A glutamate on one strand of this target, a bacterial N-acetyltransferase domain-containing protein, offers a binder two kinds of grip: a backbone to pair with and a negative charge. Around it lie hydrophobic side chains, a loop and a helix.

Target sequence: MYDGELLNASIENEAGAVVAALNGHTWGGCCEVLNLWVHEDLRGAGVGSALMQAAEQEAVGRGCDQIVLWTHSFQAPKFYEKLGFQRLAPIPEYPIGHESIIYIKHLT

Starting binder, a 121-residue nanobody: QVQLVESGGGLVQAGGSLRLSCAASGFTSSMPYIWWYRQAPGKEREWVAAIDLIEGTIWYADSVKGRFTISRDNAKNTVYLQMNSLKPEDTAVYYCNVLARIRRLRFRLYWGQGTQVTVSA

Structure prediction before any mutation:
């Protein structure tokens, strides 16, 4: 089985505490974003966009041609669409009454 | 040494205008994002506006859309917040923050000292 390479980005405050983070990995020419977290005090101000742009630049530098992620319909799917991600496929009723959404962004 | 200096606060009557400045110095790397937040006494901090200095994208909170405008001065490392049609509920200490790159995938968020805006009825 091939090993992946971690792709982690973070923002810290002046005291060194992490206040936003992105976690993912690359393998096989693909980047997967597994987690994007932004402290409540920083939401809605473009901090998530900064982390996603850093991840995209890193993935391109690693030779990736795509980024993929999962989110839920009750989360903020419009955020990813504004960043140029395209809705690839839904998983309906996962959870019941909602759907999981796979997003992709092509990097070339 | 990184410094953020807010200025332009003061006392103004409702309906008036103020222009806040956020001047950043001591940065040796790019500053792709600048945010404005405010905090009124006894209330939680509230974001107000943000600008992506690389791509030029601007965001405003719903409470200030149409009244506040972010801009930058090309001659210096300064971002402005033009506040028009001010209301008493805009009274707060206004802070700017800057995201600075430490390493390729690590950033640090800096806060300014704040500038007081007081809007009287």
């Amino acid at each position: 089985m091939y090993d992946g390479e971690l792709l982690n980005a973070s923002i810290e405050n002046e005291a060194g505490a992490v206040v936003a983070a992105l976690n993912g990995h690359t393998w096989g020419g693909c980047c997967e974003v597994l987690n994007l977290w932004v402290h409540e005090d920083l939401r809605g101000a473009g901090v998530g966009s900064a982390l996603m742009q850093a991840a995209e630049q890193e993935a391109v530098g690693r030779g990736c041609d795509q980024i993929v992620l999962w989110t839920h319909s009750f989360q903020a799917p419009k955020f990813y669409e504004k960043l140029g991600f395209q809705r690839l496929a839904p998983i309906p009723e996962y959870p019941i009454g909602h759907e999981s959404i796979i997003y992709i962004k092509h990097l070339t | 040494q990184v410094q953020l200096v807010e200025s332009g606060g003061g006392l103004v009557q409702a309906g008036g205008s103020l222009r806040l400045s956020c001047a950043a110095s001591g940065f040796t790397s790019s500053m792709p994002y600048i945010w404005w937040y405010r905090q009124a006494p006894g209330k939680e901090r509230e974001w107000v506006a943000a600008i992506d200095l690389i791509e030029g994208t601007i965001w405003y909170a719903d409470s200030v859309k149409g009244r506040f405008t972010i801009s930058r001065d090309n001659a210096k490392n300064t971002v402005y917040l033009q506040m028009n049609s001010l209301k008493p509920e805009d009274t707060a200490v206004y802070y700017c923050n800057v995201l600075a790159r430490i390493r390729r995938l690590r950033f640090r968020l800096y806060w300014g000292q704040g500038t007081q805006v007081t809007v009287s009825a």

That glutamate is target E12. The nanobody's CDR3 loop runs alongside it, while CDR1, CDR2 and the framework meet the neighbouring loop and helix. Numbering is sequential along each chain, with no antibody scheme.

Every structure and binding verdict here is computed, and none has been checked by experiment. Each round mutates the best design so far, the incumbent, and is judged against it.

## Round 1: L109E

Binder L109, in CDR3, pairs its backbone with target E12 and rests against target L42. Does L109E strengthen the binder's hold?

Prediction: Yes, modelled binding is stronger, and this variant becomes the incumbent. E109 keeps those contacts and adds target N13. Binder Y37 and D52 gain hydrogen bonds to the target's L42 backbone and Q53, respectively, which may outweigh some packing lost elsewhere.

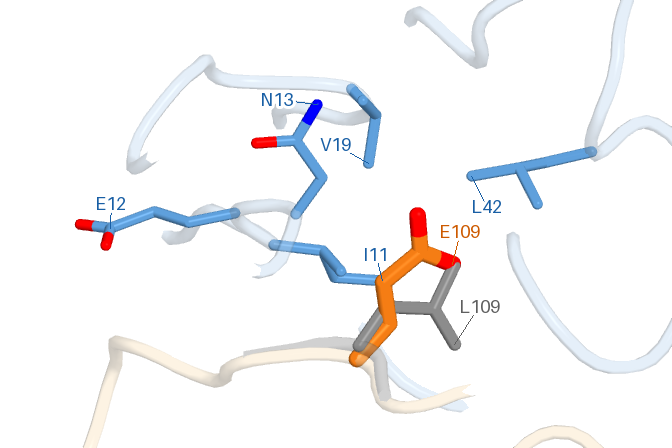
L109E beside target E12, N13 and L42, with the old side chain gray, the new one orange and target residues blue. Only one of the repeated predictions is pictured each time, with dashes for its possible hydrogen bonds; only those that persist from model to model count as bonds in the text.

## Round 2: Y33D

In CDR1, Y33 leans on target A50 and hydrogen-bonds to target Q53. Say we introduce Y33D: gain, loss or no real change?

Prediction: No real change, so the incumbent stays. D33 only grazes target A50, and the contacts don't explain why this costs so little.

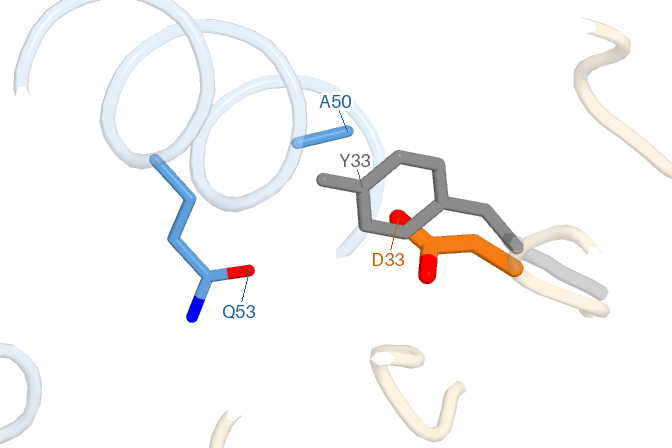
Y33D with target A50 and Q53.

## Round 3: Y33M/L105P/R106P

In CDR3, L105 nestles among target L7, N8, A9, A54 and E58 and pairs backbones with target S10, while R106 salt-bridges to target E12. Y33 touches the helix. Is Y33M/L105P/R106P a stronger binder than the incumbent, or a weaker one?

Prediction: A far weaker one, with no reliable pose. Proline lacks an amide hydrogen and restricts the backbone, so it plausibly disrupts strand pairing, though no mutation is isolated here.

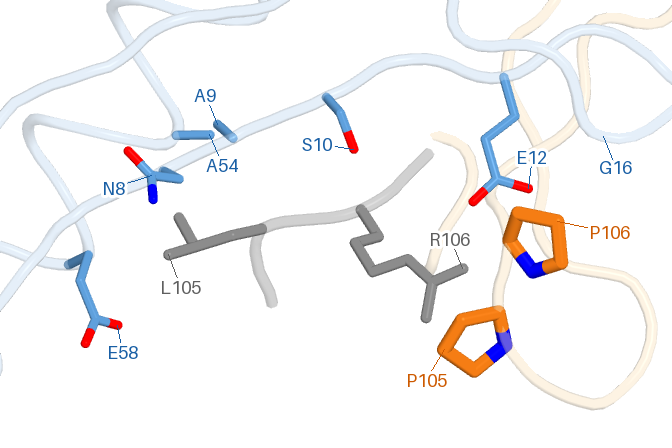
L105P and R106P laid onto the incumbent's pose, near target S10, E12 and E58.

## Round 4: R104F/L105I/R106S

Binder R104 and R106 flank the tucked-in L105, forming salt bridges to target E58 and E12, respectively. Does R104F/L105I/R106S do anything to binding at all?

Prediction: Yes, it weakens computed binding sharply, leaving the binder's placement uncertain. Removing positive charges opposite acidic residues is one likely cause, and isoleucine's branched shape may also fit poorly.

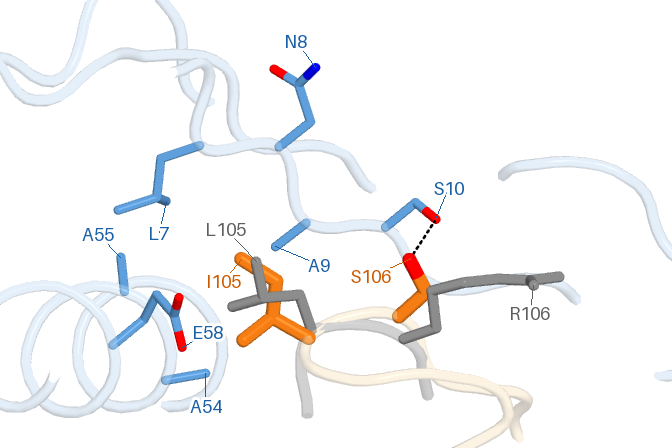
L105I and R106S with target L7, S10, A54 and E58.

## Round 5: F107K

In CDR3, F107 pairs backbones with target S10 and E12 and lies against target I11 and A54. Does F107K compromise binding?

Prediction: Yes, severely, and no convincing complex emerges. Lysine probably puts a charge where the ring covered hydrophobic surface between strand and helix.

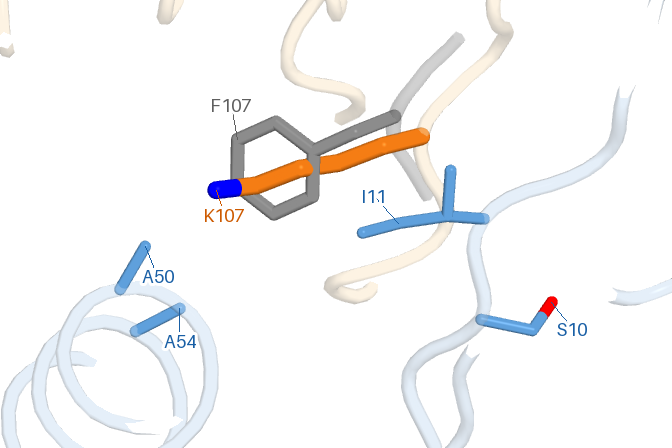
F107K with target S10, I11, A50 and A54.

## Round 6: R101K/L105K/Y110I

Within CDR3, R101 brushes target Q57, L105 spans strand and helix, and Y110 touches target E14. Does R101K/L105K/Y110I tighten the binder's grip?

Prediction: No, modelled binding gets weaker. K101 and I110 make no lasting contact. K105 keeps its backbone bond but loses target L7 and A54 and sits near the positive target R62, so poorer packing and repulsion may both contribute.

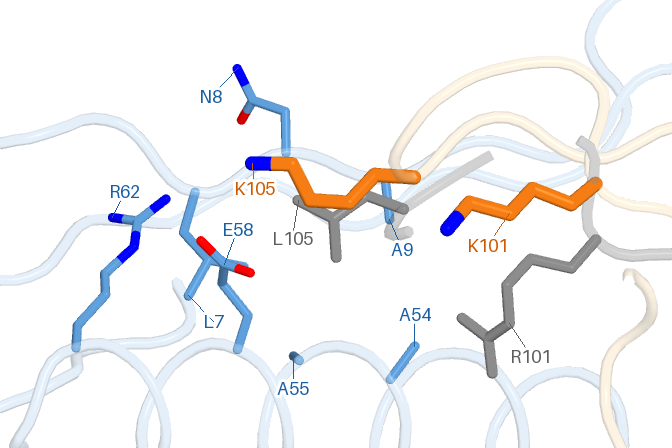
L105K and R101K with target L7, A54, E58 and R62.

## Round 7: R106K

Binder R106 pairs its charge with target E12. Suppose we make R106K: gain, loss or no real change?

Prediction: No real change, and the incumbent keeps its arginine. Lysine preserves the salt bridge and lies against target E12, suggesting that either positive side chain serves.

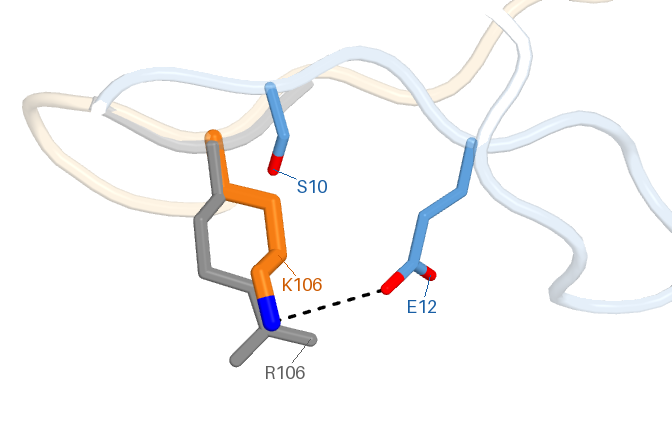
R106K with target S10 and E12.

## Round 8: Y33F

Binder Y33 contacts target A50 and hydrogen-bonds to target Q53. Which better describes Y33F, stronger than the incumbent or weaker?

Prediction: Weaker. F33 sits against target S49, A50 and Q53 without the hydrogen bond. That loss alone is an incomplete explanation, since Y33D gives up the same bond without penalty.

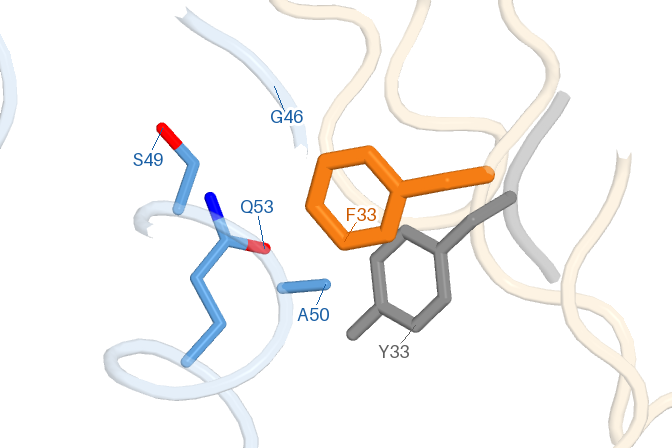
Y33F with target S49, A50 and Q53.

## Round 9: L99D

Near the start of CDR3, L99 presses against target I11. Does L99D affect binding at all?

Prediction: Yes, expected binding falls steeply, with no dependable pose. Burying a carboxylate against isoleucine would strip away its water without offering a polar partner, which likely explains the drop.

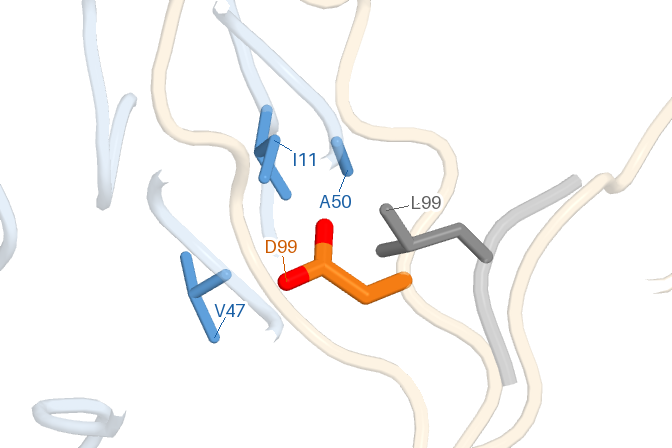
L99D laid onto the incumbent's pose, near target I11, V47 and A50.

## Round 10: L105M

Binder L105 reaches from target L7, N8 and A9 across to target A54 and E58. Does L105M compromise binding?

Prediction: No, modelled binding is intact, though no better, so leucine stays. Methionine retains the backbone bond and all the packing except with target A54. Another flexible hydrophobic side chain seems acceptable here.

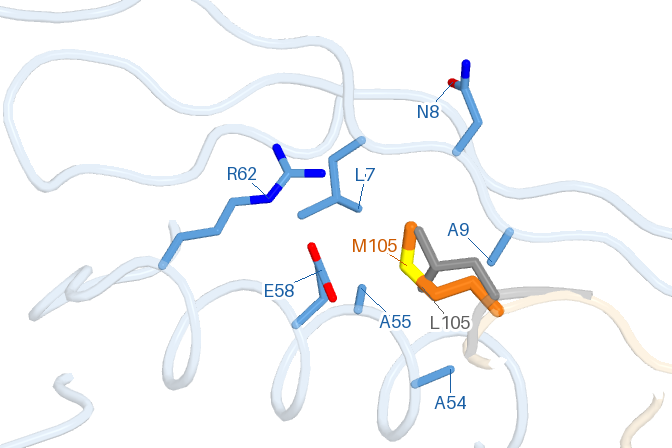
L105M with target L7, N8, A9, A54 and E58.

## Round 11: R101H/R104W/R108N

Binder R101 skims target Q57 and R104 salt-bridges to target E58, while R108 bridges to target E12 and touches target E14. Does R101H/R104W/R108N strengthen the hold?

Prediction: No, computed binding is much weaker, and the model cannot place the binder confidently. Stripping these arginines from CDR3 probably spoils its match to an acidic surface, although tryptophan's bulk could also matter.

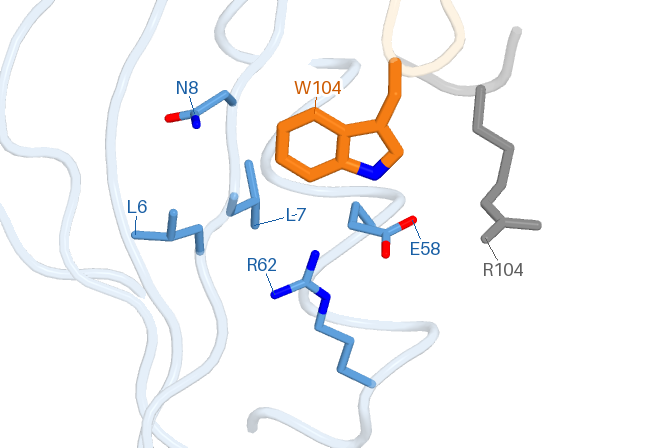
R104W laid onto the incumbent's pose, near target L7, E58 and R62.

## Round 12: A50V/R104K/F107P

The binder's own A50, in CDR2, just reaches target G46. R104 engages target E58, and F107 pairs with the target strand. Say we introduce A50V/R104K/F107P: gain, loss or no real change?

Prediction: A large loss, with no trustworthy pose. Proline is the natural suspect, removing both the ring and a backbone hydrogen donor at 107, but the other mutations may contribute.

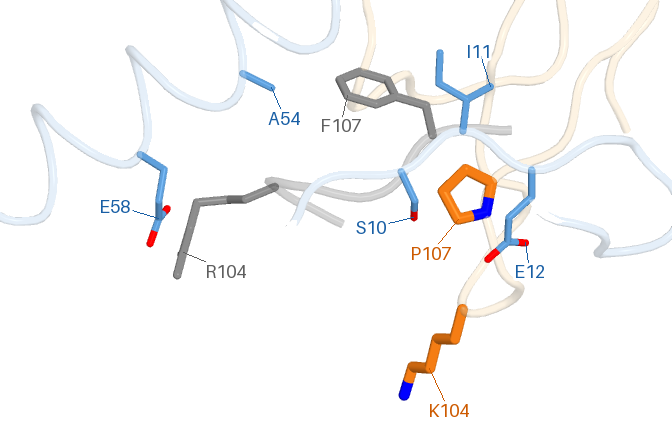
F107P and R104K laid onto the incumbent's pose, near target S10, I11, E12 and E58.

## Round 13: D52T/R104L/L105K

In CDR2, D52 hydrogen-bonds to target Q53, while R104 and L105 both meet target E58. Is D52T/R104L/L105K a stronger binder or a weaker one?

Prediction: A much weaker one, whose position is unresolved. L104 cannot form a salt bridge, and lysine again replaces a well-packed leucine, so the penalties may be adding up.

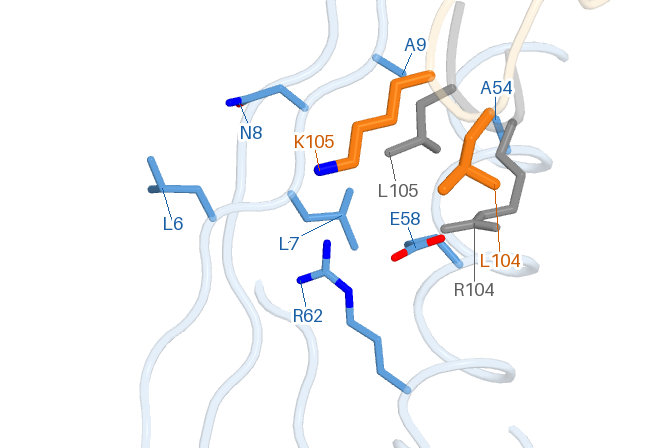
L105K and R104L with target L7, A54, E58 and R62.

## Round 14: D52N/W59T/E109F

In CDR2, D52 bonds to target Q53 and W59 covers target G46 and S49. Binder E109 pairs with target E12 and touches target N13 and L42. Does D52N/W59T/E109F do anything to binding?

Prediction: Yes, it strengthens modelled binding, and all three mutations carry forward. F109 keeps the backbone bond and now lies on target I11 and V19. N52 only brushes target Q53, which binder E55 now hydrogen-bonds, and T59 has no stable contact. The ring's hydrophobic fit plausibly helps, but it is not tested alone.

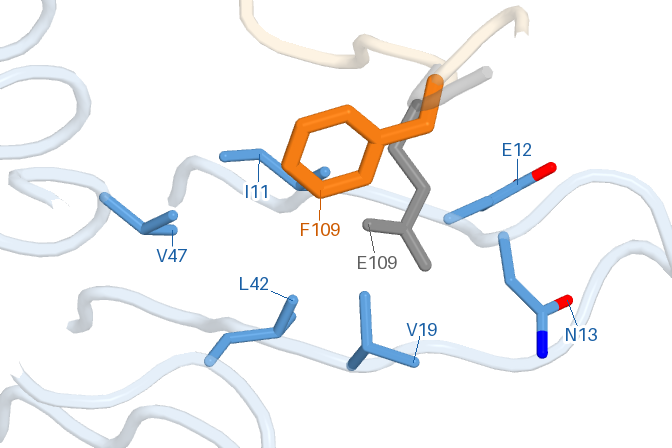
E109F with target I11, E12, V19 and L42.

## Round 15: R104Y/R106L/F107L

Binder R104 and R106 still bridge to target E58 and E12, while F107 follows the strand and touches target A54. Does R104Y/R106L/F107L compromise binding?

Prediction: Yes, badly, and no clear pose survives. The lost charges and the smaller side chain at 107 could each loosen CDR3.

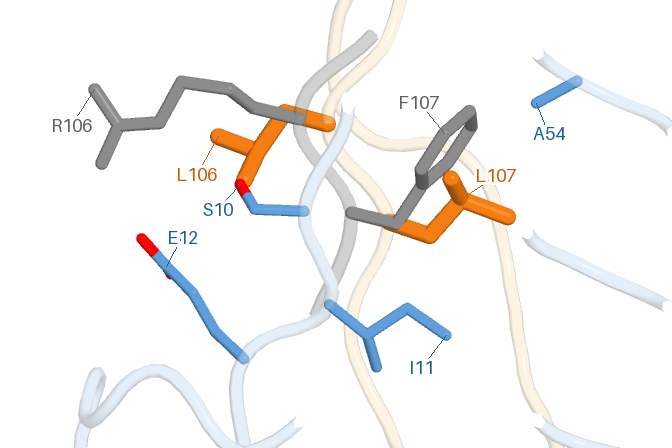
F107L and R106L with target S10, I11, E12 and A54.

## Round 16: Y33S/R106Y/F109Y

Binder Y33 meets target A50 and Q53, R106 bridges to target E12, and F109 covers target I11 and V19. Does Y33S/R106Y/F109Y improve the hold?

Prediction: No, computed binding weakens and the pose shifts. S33 hydrogen-bonds to the target's A45 backbone, Y106 trades the salt bridge for a hydrogen bond and packing, and Y109 moves to target L42. The added hydroxyl at 109 may suit the hydrophobic patch poorly, though any of the mutations could drive the shift.

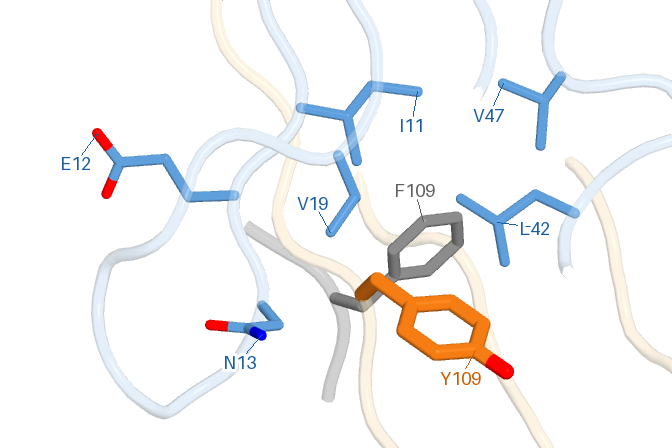
F109Y with target I11, V19 and L42.

## Round 17: Y33R

Binder Y33 remains against target A50, bonded to target Q53. Suppose we make Y33R: gain, loss or no real change?

Prediction: Loss. Arginine keeps the packing but not the bond, while binder M31 and Y37 lose their packing against target A50 and L42, respectively. The long charged side chain may unsettle its neighbours.

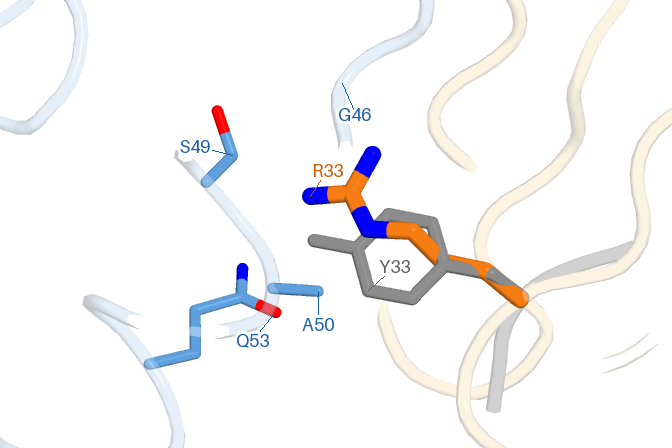
Y33R with target S49, A50 and Q53.

## Round 18: S30N/M31L/F107Y

In CDR1, S30 grazes target Q57 and M31 touches target A50. Binder F107 pairs with the strand and contacts target A54. Is S30N/M31L/F107Y stronger than the incumbent, or weaker?

Prediction: Stronger, and it takes over as incumbent. N30 hydrogen-bonds to target Q57 through backbone and side chain, and L31 spreads across target A50, Q53 and A54. Y107 keeps its contacts and adds target I11, while F109 reaches target V47. Fuller coverage of helix and strand likely helps, with the credit belonging to the set.

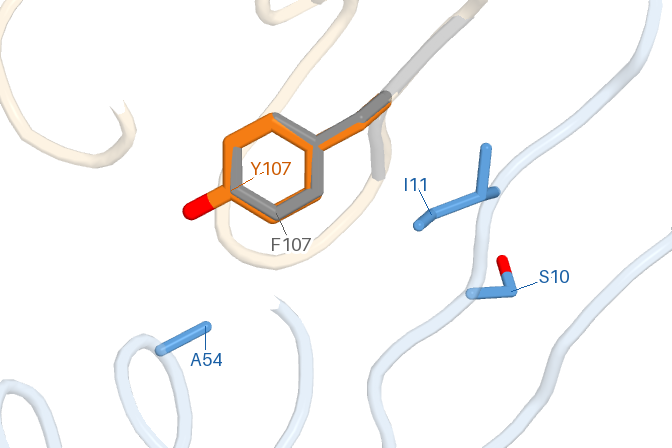
F107Y with target S10, I11 and A54.

## Round 19: E55W/L105G/R108T

Binder E55 now only skims target Q53, L105 fills the space between strand and helix, and R108 salt-bridges to target E12. Does E55W/L105G/R108T change binding at all?

Prediction: Yes, expected binding is far weaker, with no credible pose. Glycine removes leucine's packing surface and threonine removes a charge, either of which might undermine CDR3.

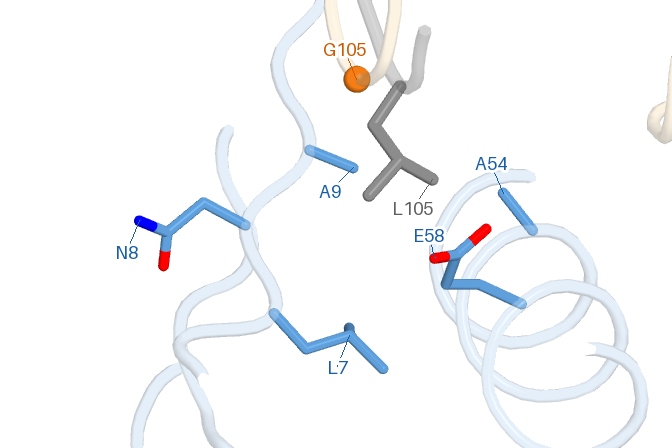
L105G with target L7, N8, A9, A54 and E58.

## What this target wants

The best design comes from round 18 and is predicted to bind far better than the start, with a confidently modelled interface. It carries S30N/M31L/D52N/W59T/F107Y/L109F.

Final sequence: QVQLVESGGGLVQAGGSLRLSCAASGFTSNLPYIWWYRQAPGKEREWVAAINLIEGTITYADSVKGRFTISRDNAKNTVYLQMNSLKPEDTAVYYCNVLARIRRLRYRFYWGQGTQVTVSA

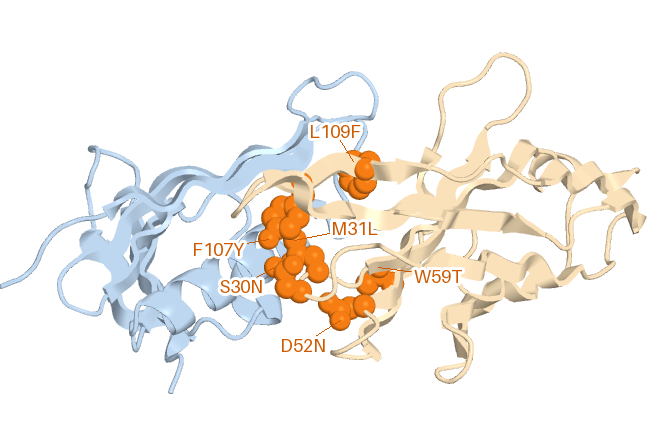
The final complex, with the target pale blue, the binder pale orange and side chains that differ from the start as orange spheres.

The predictions favor a CDR3 whose backbone at 105, 107 and 109 pairs with target S10 and E12, and whose side chains cover the adjacent hydrophobic surface. That means leucine or methionine at 105, an aromatic ring at 107 and phenylalanine at 109, supported by L99 against target I11.

They also favor positive charges at binder 104 and 108, facing target E58 and E12, although neither position is mutated alone. At 106, arginine and lysine fare alike. Along the target helix, the best design combines packing from L31 and Y33 with hydrogen bonds from N30, Y33 and N52 to target Q57 or Q53. Binder W35, Y37 and W47 cover the target loop but go untested.

The models argue against lysine at 107, aspartate at 99, and phenylalanine or arginine at 33, where aspartate is tolerated. On the less direct evidence of combined mutations, they also discourage proline in the pairing strand, lysine or glycine at 105, and removing CDR3's positive charges.